Substitutions in a minibinder against an acyltransferase

The starting design is a 68-residue helical minibinder that lays its first two helices, and the loop between them, against a helical stretch near the N terminus of an acyltransferase. All structures and binding outcomes described here come from computation, not from experiment.

Target sequence: MKAVLKEIWKRYKSIASELTRRWYTFKVRERASSVGKQLRVNGPSNVNSNTSLGDNVNFNGIEVRGDGELTIGDNFHSGPDVRILTRNHNYDDGDAIPYDDTYIRNPVRIGDNVWVGAGVTIIPGVEIGEAAIVQAGSTVVEDVPSGAIVGGHPAEQFSERDMKHYNQLKAKNKHY

Starting design: DDDDFFEDLLEFLVDVAEELKDKGFSEEEVVVFFLAFFLRNFEGDDDDVVDVIKVVDKFLPKLRKLFR

Backbone model:
Amino acid sequence: MKAVLKEIWKRYKSIASELTRRWYTFKVRERASSVGKQLRVNGPSNVNSNTSLGDNVNFNGIEVRGDGELTIGDNFHSGPDVRILTRNHNYDDGDAIPYDDTYIRNPVRIGDNVWVGAGVTIIPGVEIGEAAIVQAGSTVVEDVPSGAIVGGHPAEQFSERDMKHYNQLKAKNKHY
Amino acid sequence: DDDDFFEDLLEFLVDVAEELKDKGFSEEEVVVFFLAFFLRNFEGDDDDVVDVIKVVDKFLPKLRKLFR
Repeated sequence: MKAVLKEIWKRYKSIASELTRRWYTFKVRERASSVGKQLRVNGPSNVNSNTSLGDNVNFNGIEVRGDGELTIGDNFHSGPDVRILTRNHNYDDGDAIPYDDTYIRNPVRIGDNVWVGAGVTIIPGVEIGEAAIVQAGSTVVEDVPSGAIVGGHPAEQFSERDMKHYNQLKAKNKHY
Repeated sequence: DDDDFFEDLLEFLVDVAEELKDKGFSEEEVVVFFLAFFLRNFEGDDDDVVDVIKVVDKFLPKLRKLFR
């Protein structure tokens, strides 16, 4: 009896993480306006109905705030606890202080083959170029050039990818 | 729309049940699994507009048919 119960529990536990991943993936797929092939969502995530995702997109956990547009290209990877803001209160062109009941929406655009580390915040209107890396814990307040490695609060470029090696792998379709 | 979402959710649940059956779980074990799944997801900050009772009512007959 005790050994049978232990085996049943072990079987449930072995699939619990897979079911959770399927559930997170299902929710993102249903919420987004478009999703490419091979979406994998491994952590709690919430996107909006104006989100477009390319192929082979991998989240360990992203929360999209607001109803502004988000576009993510192919082969994107994120760590957990990433926040992407897509709108602001209208603090300068409204008719109340500190802001009125209107919003300013600025799209966020993320290119192909980008890696965003755990705990990153991205503000409205940011464009992140192809192959960029955003170090964990960063706050991205301005555009990130293609191939740049940025970090900090606010995030600033402190390095760059070896673009020769990157382009070599890209030409051979060597994507994780 | 809500009808498309319900069909997608039901398809998702049936697909998971089929995989559990293929892995050798009995009908009773699969029922217990889905009970735990629904209870766990009740506690999350889930923005689902899903009426869990309606989903369960449509899902249970499909589950029983899978194991008959």

Along binder helix 1, F5, L9 and F12 cover the target's aromatic W23 and F26, while V16, L20 and K23 meet target L19 and I15. Binder E19 forms a salt bridge with target R22, and binder D8 lies near the like-charged target E30. From the loop and helix 2, binder F25, E29 and F33 gather around target R11 and Y12, with E29 and R11 forming another salt bridge. Binder F37 and N41 also reach target W23.

Trial 1 combines F5Y and V16L in helix 1, and with both the binder will likely engage the target better. Y5 keeps the phenylalanine's contacts with target F26 and E30 while adding a polar hydroxyl, and L16 offers target L19 a longer aliphatic side chain. Elsewhere, binder F25 loses contact with target Y12, and binder F33 with target L19. Leucine may fill its space better than valine, but neither substitution is tested alone. The pair is kept, and this variant becomes the working design.

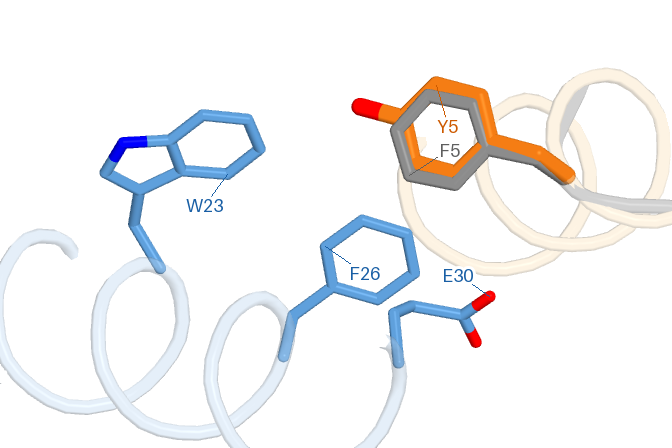
F5Y beside target W23, F26 and E30, with the old side chain in gray, the new one in orange and target residues in blue. Dashes in these pictures mark polar contacts in a single prediction; a bond that most other predictions lack is treated as absent in the text.

Trial 2 makes F25Y in the loop; relative to the working design, predicted binding improves. Either ring lies against target R11 and I15. Binder E29 and F33 now reach target I8, while hydrogen bonds from the binder's G24 backbone to target R11 and from binder N41 to target W23 disappear. The benefit may come from helix 2 settling against I8, since no new bond appears for the hydroxyl. Y25 is carried forward.

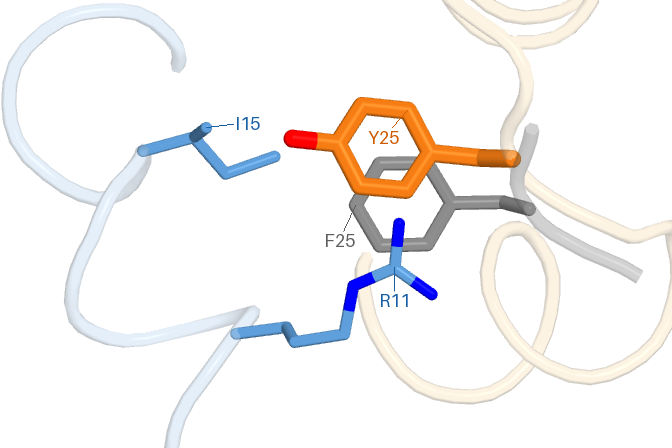
F25Y with target R11 and I15.

Bearing F37L in helix 2, the binder of trial 3 is predicted to bind more strongly. Leucine retains the contacts with target L19, T20 and W23 and gives up one that phenylalanine makes with Y12. Binder N41 gains a hydrogen bond to target Y24, and binder D48 meets target K27. A smaller hydrophobic side chain plausibly lets neighboring parts of the binder approach the target helix. L37 joins the working design.

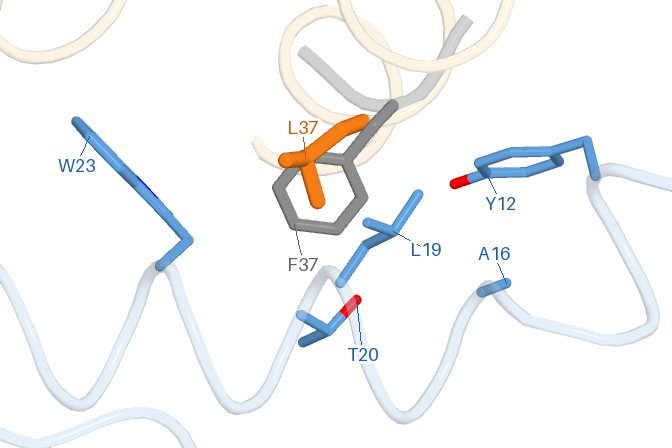
F37L among target Y12, A16, L19, T20 and W23.

If the binder takes on F12L and E29R, as in trial 4, its engagement will likely be severely impaired. In the working design, binder F12 rests among target R22, W23 and F26, and binder E29 touches target I8 and pairs with R11. The variant cannot be placed reliably on the target. Removing a ring from an aromatic cluster and facing one arginine with another could each be costly, and this trial does not separate them. Neither is kept.

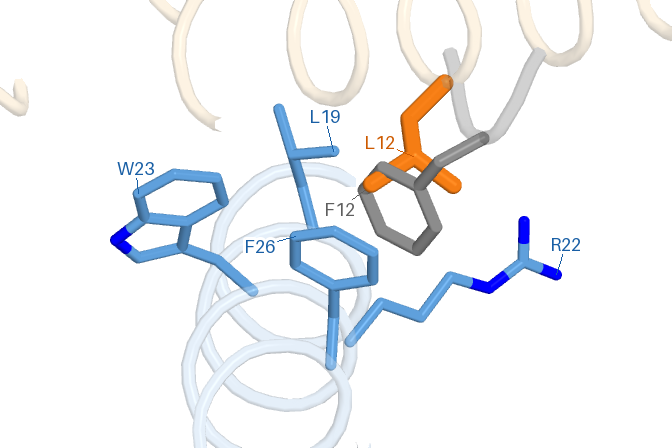
F12L with target L19, R22, W23 and F26.

Trial 5 pairs D8E with F12L, and predicted binding deteriorates sharply. Again no dependable bound arrangement emerges. D8E lengthens the acid beside target F26 and E30 without removing the like charge. Because F12L is shared with the previous trial, suspicion falls on the lost ring, although D8E may contribute. The working design stays as it is.

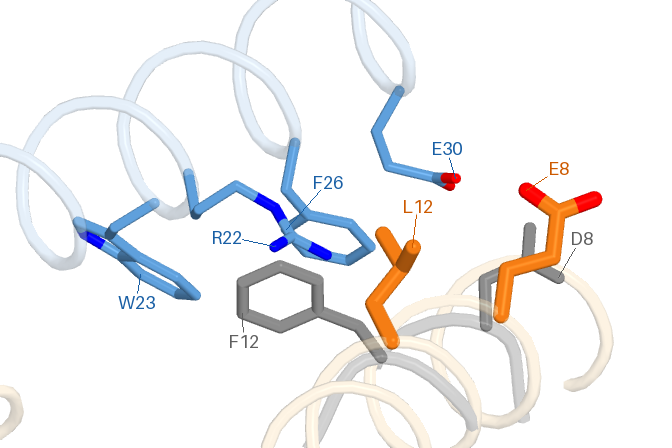
F12L and D8E, with the variant laid onto the earlier design's pose, near target R22, W23, F26 and E30.

With D8N, the binder of trial 6 is expected to bind with about the same strength. The neutral amide replaces the close approach of like charges with a hydrogen bond to target E30, but the contact with target F26 is lost. These effects may cancel, or the repulsion may matter little to begin with. D8 is retained.

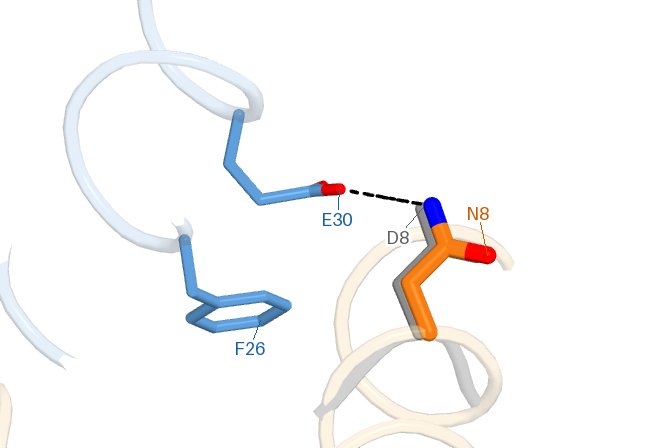
D8N beside target F26 and E30.

Trial 7 introduces F33I in helix 2, which will likely weaken engagement. The phenylalanine spans target I8, R11, Y12 and I15, whereas isoleucine reaches only Y12. Binder L37 also loses touch with target T20. Hydrophobicity alone appears insufficient here, as the shorter, branched side chain covers less of the patch than a flat ring. The substitution is dropped.

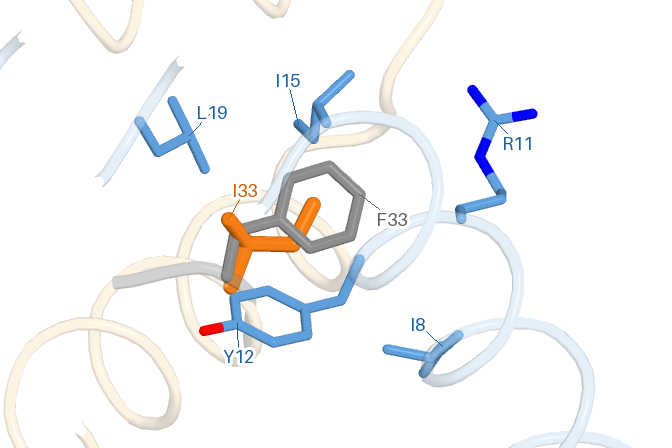
F33I among target I8, R11, Y12, I15 and L19.

Trial 8 makes E29K; against the working design, computed binding deteriorates greatly. The glutamate's salt bridge to target R11 and its contact with I8 vanish, and lysine finds no lasting partner. The binder shifts, so that its Y5 leaves target F26 and E30 for T25, R29 and the backbone of G36. This suggests that the charge pair helps hold the whole interface in register. E29 stays.

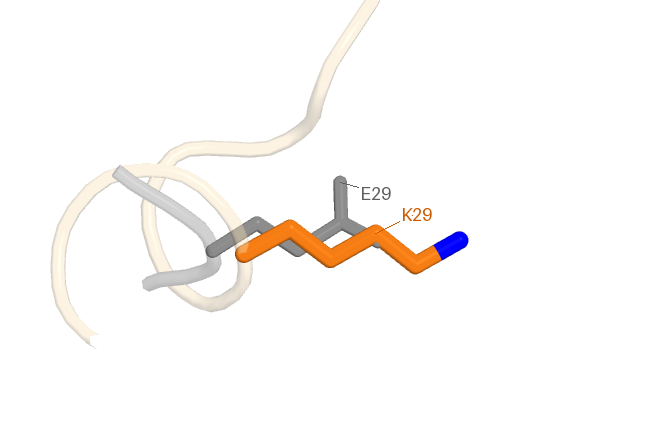
E29K, with the old binder laid onto the new pose and no target residue close enough to be drawn.

Carrying Y25L and F33I, the binder of trial 9 is predicted to bind far less strongly. L25 still meets target R11 but not I15, and I33 holds target I8 and Y12 while losing R11 and I15. Binder E29 also fits less closely against target R11, although binder F42 gains contact with target W23. The drop exceeds that for F33I alone, implying an added cost from Y25L, perhaps because neither position now covers target I15. Both are discarded.

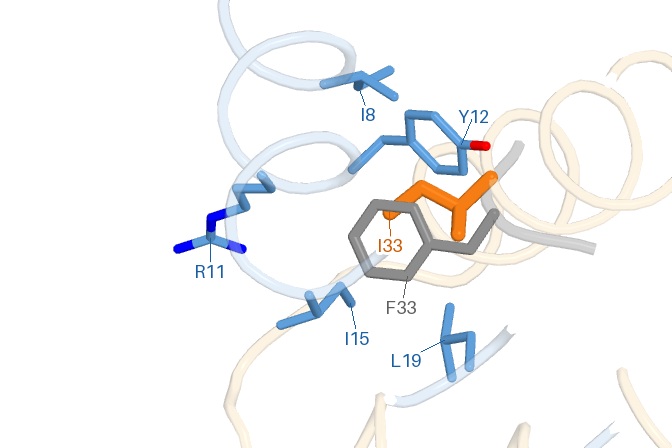
F33I in trial 9, with target I8, R11, Y12, I15 and L19.

If the loop takes on Y25E, as in trial 10, engagement will likely be much poorer. The tyrosine lies against target R11 and I15, while the glutamate variant has no trustworthy placement. An acid might seem a good match for the arginine, but it offers little nonpolar surface to the isoleucine and could compete with binder E29. Y25 remains.

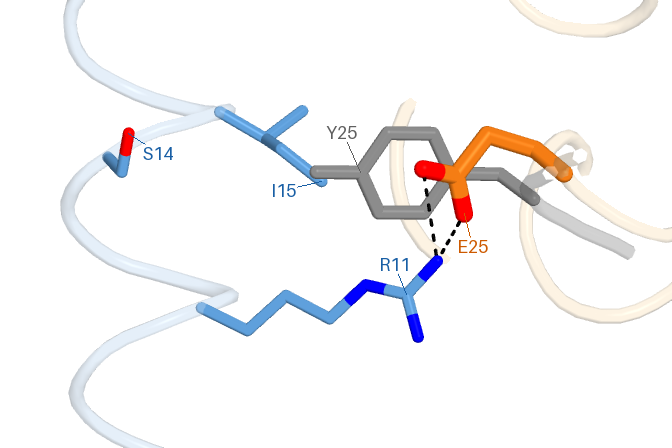
Y25E near target R11, S14 and I15.

Trial 11 tests E29Y, and modelled binding falls steeply. The complex is too uncertain for new contacts to be assigned. Tyrosine could in principle cover target I8, but it cannot form the glutamate's salt bridge with target R11. Together with E29K, this suggests that losing the acid is damaging even when no positive charge replaces it. The working design is unchanged.

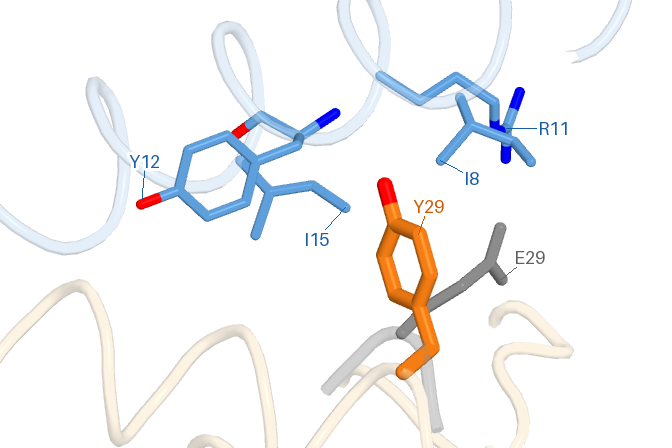
E29Y with target I8, R11, Y12 and I15.

With F42S in the loop after helix 2, the binder of trial 12 is expected to bind more strongly. Neither side chain makes a persistent contact with the target, and binder N41 loses its hydrogen bond to target Y24, so the contacts do not explain the gain. A small polar residue may simply suit this loop better. S42 is carried forward.

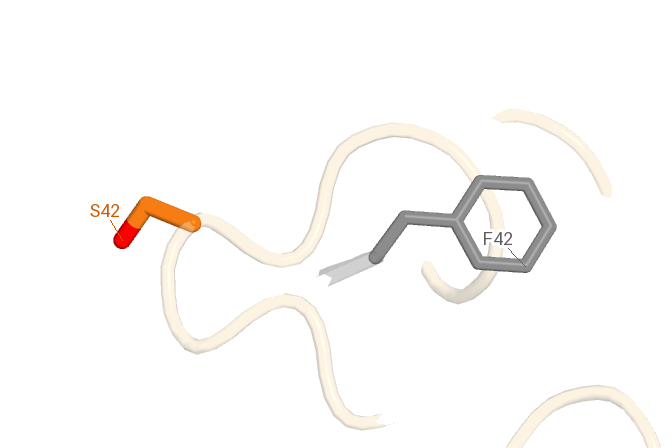
F42S, with the old binder laid onto the new pose and no target residue near enough to be shown.

Trial 13 places A36P in helix 2, and engagement will likely suffer badly. The alanine sits against target W9 and Y12, whereas the proline variant yields no credible complex. Proline lacks the backbone amide hydrogen that a helix uses for bonding, so it probably distorts the segment that presents binder F33 and L37. A36 is kept.

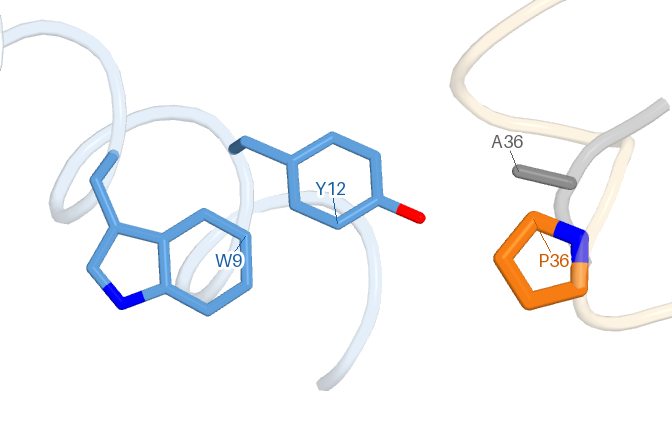
A36P beside target W9 and Y12.

Trial 14 combines F12I and F38L; relative to the working design, predicted binding deteriorates severely. Binder F12 in helix 1 and F38 in helix 2 both touch target W23, and F12 also meets target R22 and F26. With both rings replaced, the binder's position is unresolved. Loss of aromatic surface around the tryptophan is a plausible cause, though the share of each substitution is unknown. Neither is adopted.

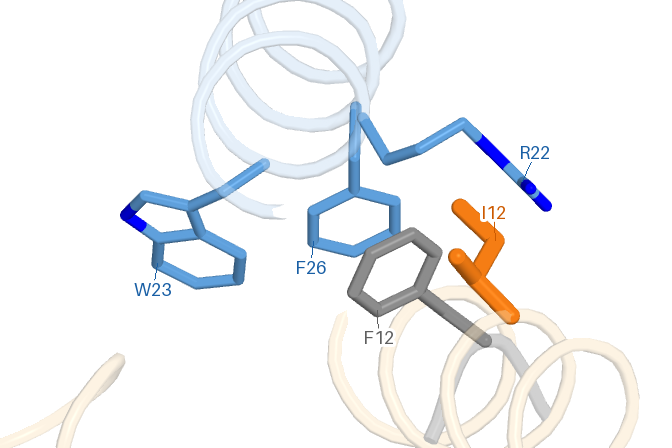
F12I, with the variant laid onto the earlier design's pose, near target R22, W23 and F26.

Bearing F33I, now alongside S42, the binder of trial 15 is predicted to bind less strongly. Here the phenylalanine reaches target I8, R11, Y12, I15 and L19, and isoleucine keeps only Y12 and I15. Binder L20 also loses target L19. New hydrogen bonds, from binder Y25 to the target R11 backbone and from binder N41 to target Y24, apparently do not make up for the reduced coverage. F33 stays.

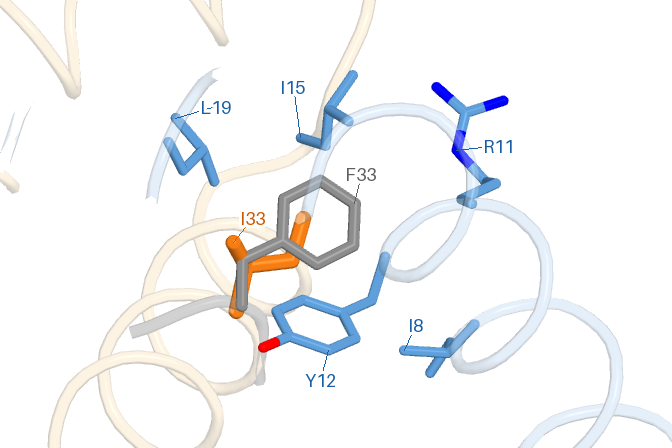
F33I in trial 15, with target I8, R11, Y12, I15 and L19.

The best design overall is that of trial 12, carrying F5Y, V16L, F25Y, F37L and F42S. Its interface is modelled with confidence, and its predicted binding is far better than that of the starting design.

Final design: DDDDYFEDLLEFLVDLAEELKDKGYSEEEVVVFFLALFLRNSEGDDDDVVDVIKVVDKFLPKLRKLFR

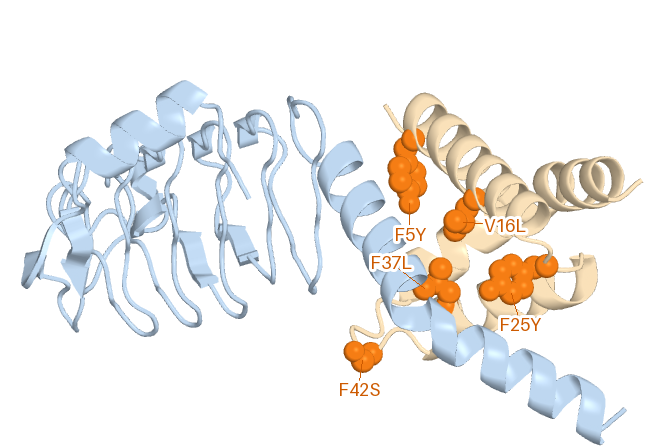
The whole final complex, with the target in pale blue, the binder in pale orange and side chains that differ from the start as orange spheres.

For this target, the predictions favor broad hydrophobic coverage of the helical face from I8 to F26, bordered by acids that meet its basic residues. The clearest preferences are glutamate at binder position 29 against target R11, phenylalanine at 33 across the patch around target Y12 and I15, and an aromatic residue at 25, with tyrosine ahead of phenylalanine. Leucine is favored over phenylalanine at binder position 37. The binder's F12 and F38 rings around target W23 appear worth keeping, as do Y5 and L16, although that evidence comes only from paired substitutions. Binder E19 and D48 form salt bridges with target R22 and K27 but are untested. Binder position 8 tolerates aspartate or asparagine, and serine is preferred to phenylalanine at 42. The predictions argue against removing or reversing the charge at 29, replacing the rings at 25 and 33 (and probably 12) with smaller side chains, and putting proline into helix 2 at position 36.